Scientist: How can a nanobody grip a site that mixes acidic side chains with aromatic and aliphatic ones, when burying a charge is costly unless something pairs with it? The target is a heat-shock protein from Gammaproteobacteria, possibly one domain of it.

Target: MHKPYFEPLVIQDQTYCLNHLNPFQLVLPSERARKDLRIHVRFTNHAFTSAYDAAAHDPAYPIIMDHGGRPRSFCELRYTLSHTLPGVISGFTHPATKVHQTAAQRNWAHVTQIETPKGPYYVFFELRRARKEDRHLQDLHLVVESAYPQDPSMPIPQLSGRMAFGLLCSKVYAGEPVSTRR

Starting nanobody: QVQLVESGGGLVQAGGSLRLACIASGRDLDFLVIAWFRQAPGKEREFVAAILLLVGTTYYGESVKGRFTISRDNAKNTVYLQMNRLKPEDTAVYFCAARDLGDPPRRSEEDFKFWGQGTQVTVSS

Colleague: The site spans helix, strand and loop, so shape matters too. All the structures and outcomes here are computed, and none has been measured. Numbering runs sequentially along each chain, without an antibody scheme.

Scientist: The first round is G102→D in the binder's CDR3. The glycine's backbone hydrogen-bonds to target E76.

Colleague: That gives a large predicted loss, with no reliable pose. Aspartate probably crowds a close backbone contact, and it brings negative charge toward a glutamate.

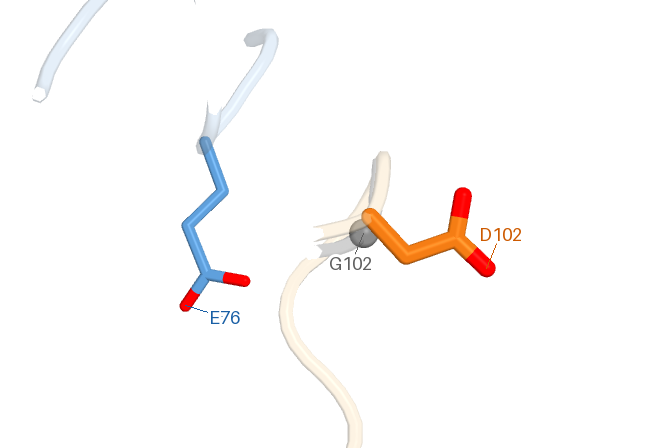
G102→D near target E76, with the old side chain gray, the new one orange and target residues blue. Here and below, any dashes link polar atoms that lie close in one sampled model; the discussion ignores those that don't recur across predictions.

Scientist: What about V55→Q in CDR2? The valine rests against the target helix at T80 and H83.

Colleague: The modelled interaction gets much weaker, and the placement becomes uncertain. A longer, polar side chain may fit poorly where compact valine sits.

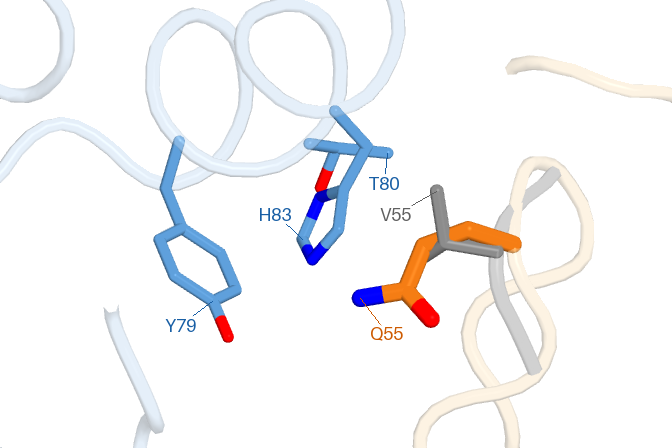
V55→Q with target Y79, T80 and H83.

Scientist: And F31→W/V55→G? F31, in CDR1, lies against target L81, T116 and P117, while V55 has that helix contact.

Colleague: The pair is expected to reduce affinity sharply. No dependable pose emerges. Tryptophan could be too bulky and glycine could leave a gap, but their effects can't be separated.

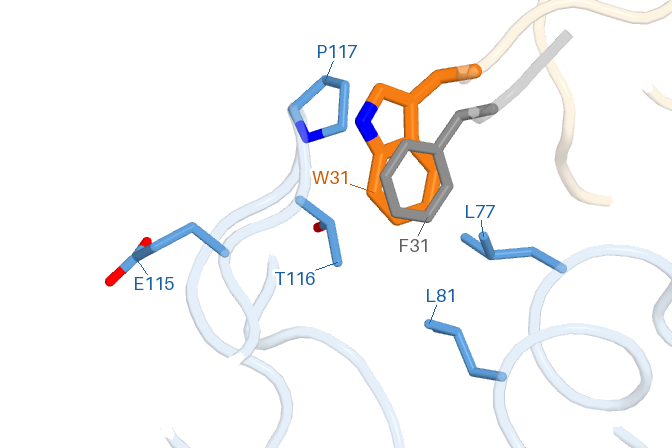
F31→W with target L77, L81, E115, T116 and P117.

Scientist: Next is T57→W/R99→T. T57 in CDR2 only grazes target Y79, and R99 in CDR3 forms a salt bridge with E76.

Colleague: Another large predicted loss, without a settled pose. Threonine cannot replace arginine's charge, though the added tryptophan may also be responsible.

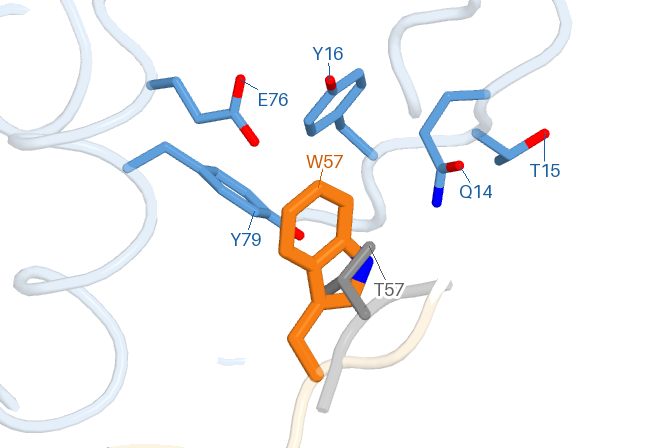
T57→W with target Q14, T15, Y16, E76 and Y79.

Scientist: How does G102→F fare, with an uncharged ring at that backbone contact with E76?

Colleague: The modelled interaction weakens greatly, leaving no trustworthy pose. Charge alone therefore seems not to explain this position, and space may be short.

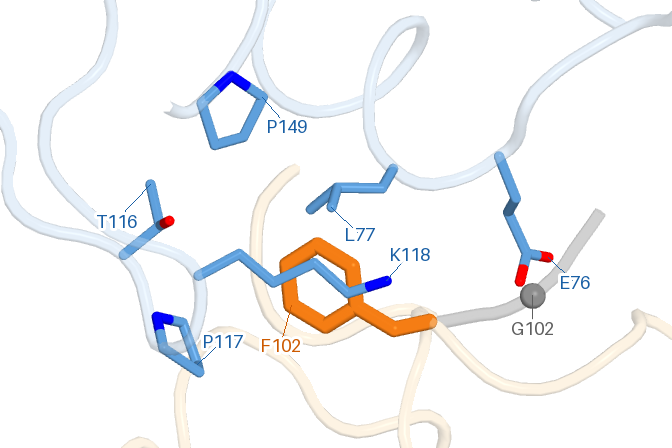
G102→F overlaid on the baseline pose, near target E76, L77, T116 and P117.

Scientist: Then L52→R/G102→R? L52 in CDR2 brushes target E76 and T80, and G102 supplies those backbone bonds.

Colleague: Affinity is expected to fall steeply, and the binder has no clear placement. Positive charge near E76 doesn't rescue the design, although neither arginine is isolated here.

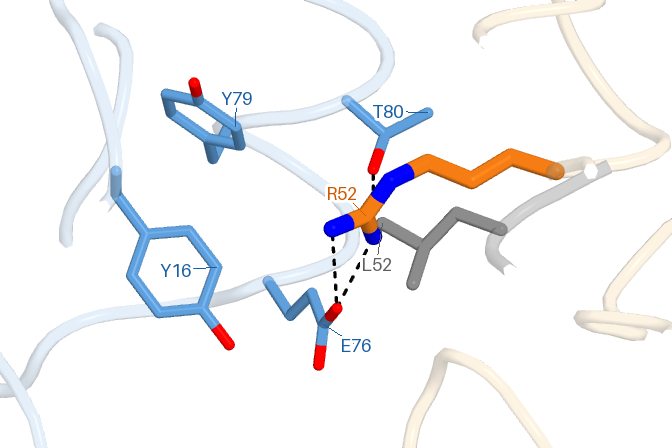
L52→R with target Y16, E76, Y79 and T80.

Scientist: G102→A adds just a methyl group beside the same bonds to E76. What happens?

Colleague: It is a predicted loss, milder than the others at this position, but again without a secure pose. The loop probably needs glycine's small size or its unusual backbone freedom.

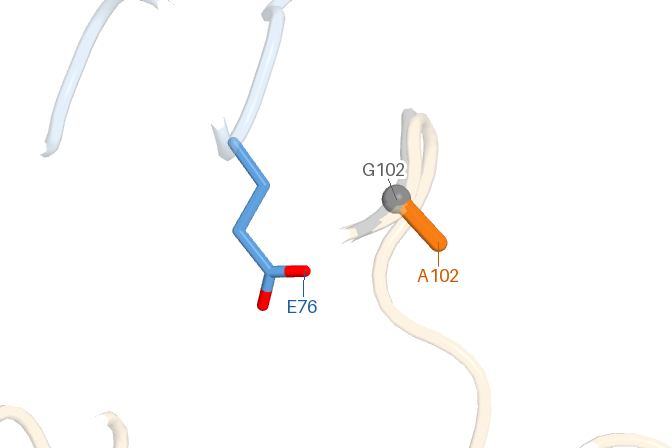
G102→A with target E76.

Scientist: And F31→Y, on the ring touching target L81, T116 and P117?

Colleague: The modelled interaction gets far weaker, and no convincing pose remains. The added hydroxyl may lack room or a hydrogen-bonding partner in this largely nonpolar patch.

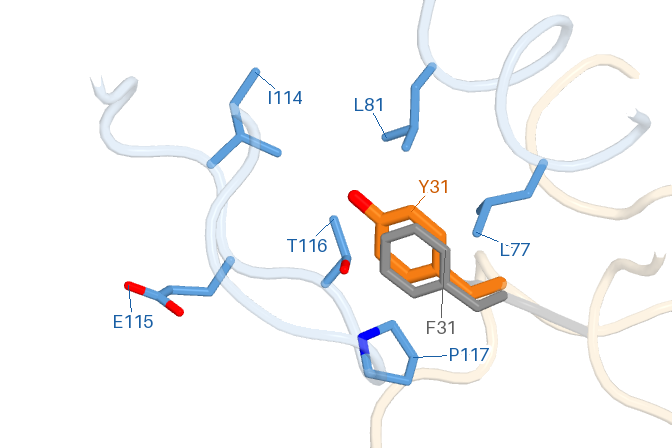
F31→Y with target L77, L81, I114, E115, T116 and P117.

Scientist: What of R99→Y/R107→H? R99 pairs with E76, and R107, also in CDR3, hydrogen-bonds to the backbone of target Q12.

Colleague: Together they bring a large predicted loss and an unresolved pose. Both variants lacking R99 fare badly, which suggests its salt bridge matters, but each carries a second substitution.

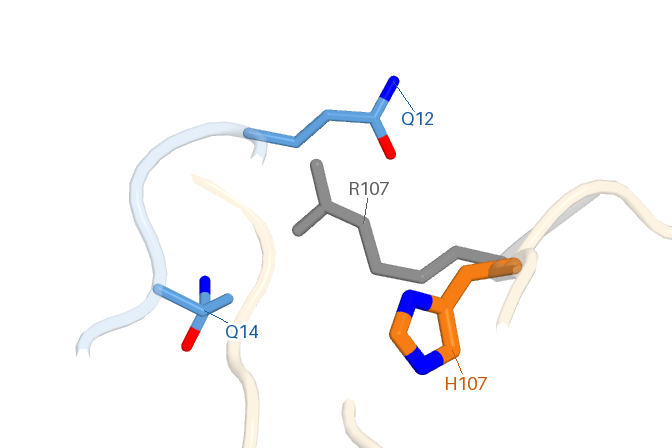
R107→H overlaid on the baseline pose, with target Q12 and Q14.

Scientist: Now P104→H in CDR3, where proline leans on target Y61.

Colleague: This is expected to enhance affinity, and it becomes the baseline. Histidine keeps the Y61 contact, reaches target D58 and hydrogen-bonds to its backbone, which proline's side chain cannot do. Binder G102 and D103 also gain backbone bonds to L77 and E76, respectively. These additions plausibly outweigh the contacts lost, D103's with target S50 and C75 and P105's with E76.

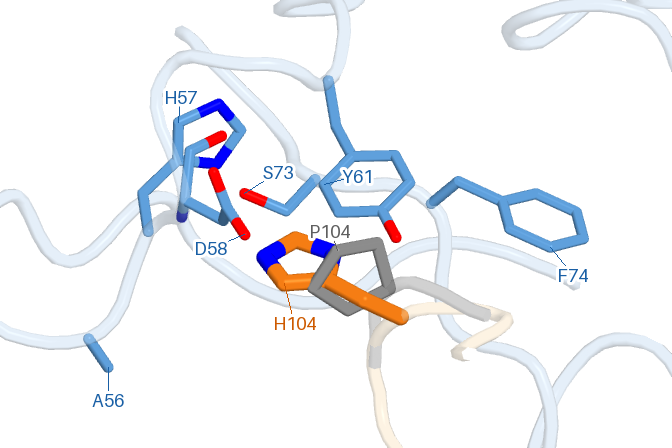
P104→H with target A56, H57, D58 and Y61.

Scientist: From there, F31→L/V55→P? F31 now touches target T116 and P117, and V55 still meets T80 and H83.

Colleague: The modelled interaction gets weaker. Leucine touches L81 and T116 but misses P117, while proline contacts Y79 and H83 and leaves T80. Binder L54 gains a backbone bond to T80, but H104 loses its bond to D58. Either substitution could be the cause.

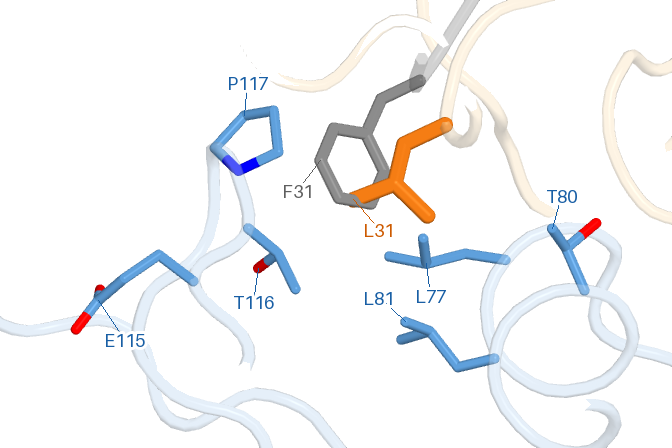
F31→L with target L77, T80, L81, E115, T116 and P117.

Scientist: What about R107→N? In this baseline, the arginine makes a salt bridge with target D13.

Colleague: A predicted loss. Asparagine makes no lasting target contact, and H104's bond to D58 disappears too. It is probably too short, and it has no charge to offer.

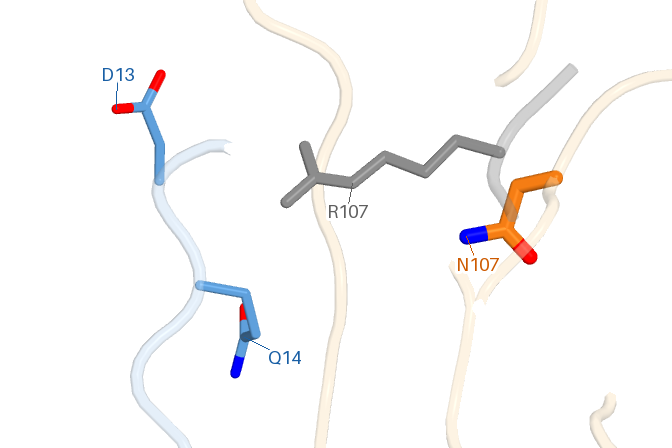
R107→N with target D13 and Q14.

Scientist: And R107→M, with a longer side chain replacing that same partner of D13?

Colleague: It too is expected to reduce affinity. Methionine finds no stable contact, and the H104 bond again goes. Length alone seems insufficient without arginine's charged, hydrogen-bonding tip.

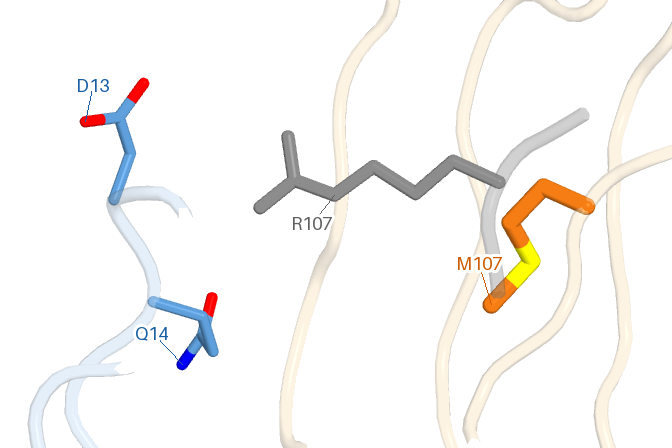
R107→M with target D13 and Q14.

Scientist: How about Y59→F in CDR2? The tyrosine lies against Q14 and Y16 on the target's strand.

Colleague: The modelled interaction gets stronger, so this is carried forward with H104. Phenylalanine keeps both contacts. Binder Y60 gains a backbone bond to Q14, L52 meets Y79, R107 touches Q14, and binder E62 no longer sits near the like-charged D13. The tyrosine's starting hydrogen bonds were already absent from the baseline, so dropping its hydroxyl may cost little and let the neighbors settle.

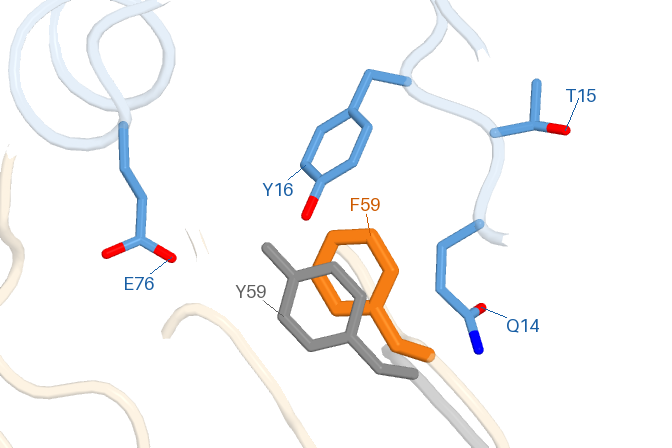
Y59→F with target Q14, T15, Y16 and E76.

Scientist: Next, L101→R in CDR3. The leucine nestles against target E76, L77 and T80.

Colleague: The predicted loss is large, with no credible pose. Even beside an acidic residue, this spot seems to need nonpolar packing.

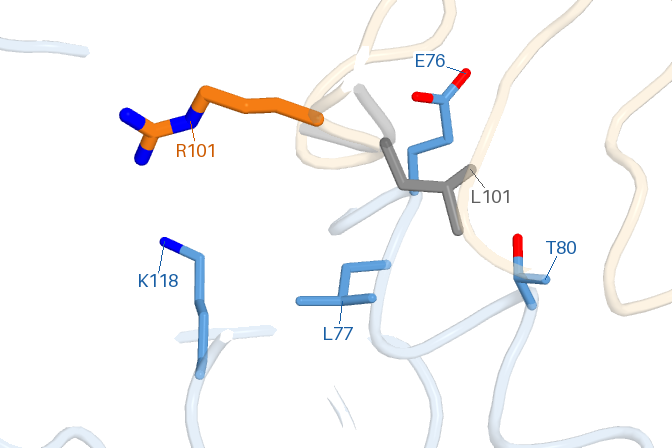
L101→R overlaid on the baseline pose, with target E76, L77, T80 and K118.

Scientist: And the opposite charge, L101→E, against those same helix residues?

Colleague: Expected affinity drops sharply. Glutamate still touches E76 and T80 and even hydrogen-bonds to T80, but it loses L77. CDR1 rearranges, with F31 moving toward the helix and D28 leaving P117. The new bond probably can't repay lost hydrophobic contact and a charge placed near E76.

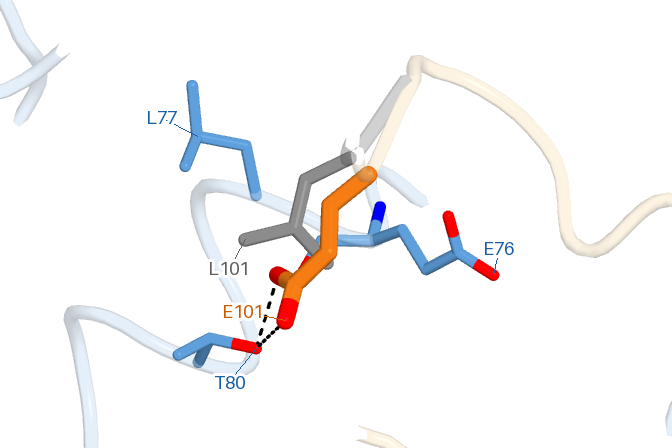
L101→E with target E76, L77 and T80.

Scientist: What about T58→A/E109→P, in CDR2 and CDR3? Neither original residue has a persistent target contact.

Colleague: That is a predicted gain, and both join the baseline. The new residues make no persistent contact either. Binder L52 and P105 gain contact with E76, while P105 loses its backbone bond to Y61. Proline might stiffen the loop, but the contacts don't clearly explain the gain, and neither substitution can be credited alone.

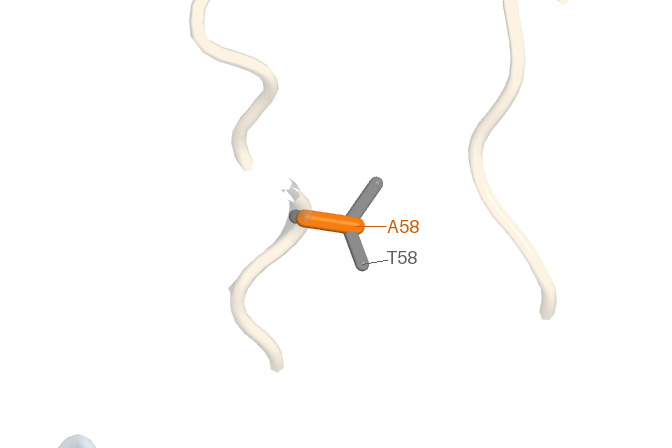
T58→A, with no target residue close enough to be drawn.

Scientist: Which design comes out best overall?

Colleague: The one carrying T58→A/Y59→F/P104→H/E109→P. It shows a large predicted gain over the start, with a confidently modelled interface.

Its sequence: QVQLVESGGGLVQAGGSLRLACIASGRDLDFLVIAWFRQAPGKEREFVAAILLLVGTAFYGESVKGRFTISRDNAKNTVYLQMNRLKPEDTAVYFCAARDLGDHPRRSPEDFKFWGQGTQVTVSS

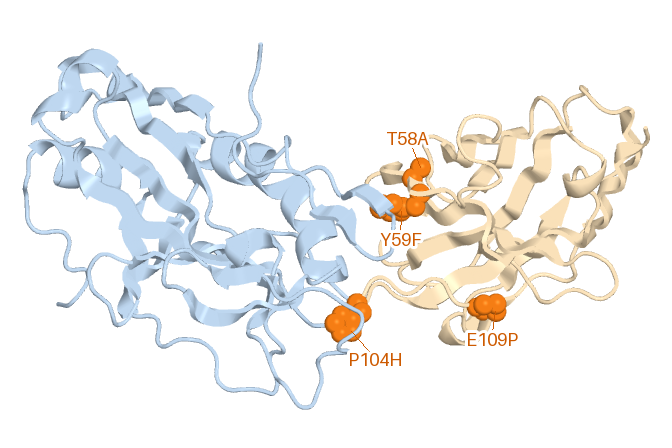
The final complex, with the target pale blue, the binder pale orange and side chains that differ from the start as orange spheres.

Scientist: So what does this target want from a binder?

Colleague: The predictions favor a close fit to the helix around target E76, L77 and T80. On the binder, that means glycine at 102 for the backbone bonds, hydrophobic leucine at 101, compact valine at 55 and probably arginine at 99 to pair with E76.

Around that core, they favor phenylalanine at 31 against target T116 and P117, and at 59 against Q14 and Y16. Histidine at 104 reaches target D58, which also pairs with binder R106, while P105 sits among target Y16, Y61 and F74. Arginine suits 107, where it ends up hydrogen-bonding to Q12's backbone and to Y16. Alanine at 58 and proline at 109 are supported only as a pair.

They disfavor a side chain at 102, either charge at 101, glutamine at 55, a ring hydroxyl at 31 or 59, and neutral replacements for R107.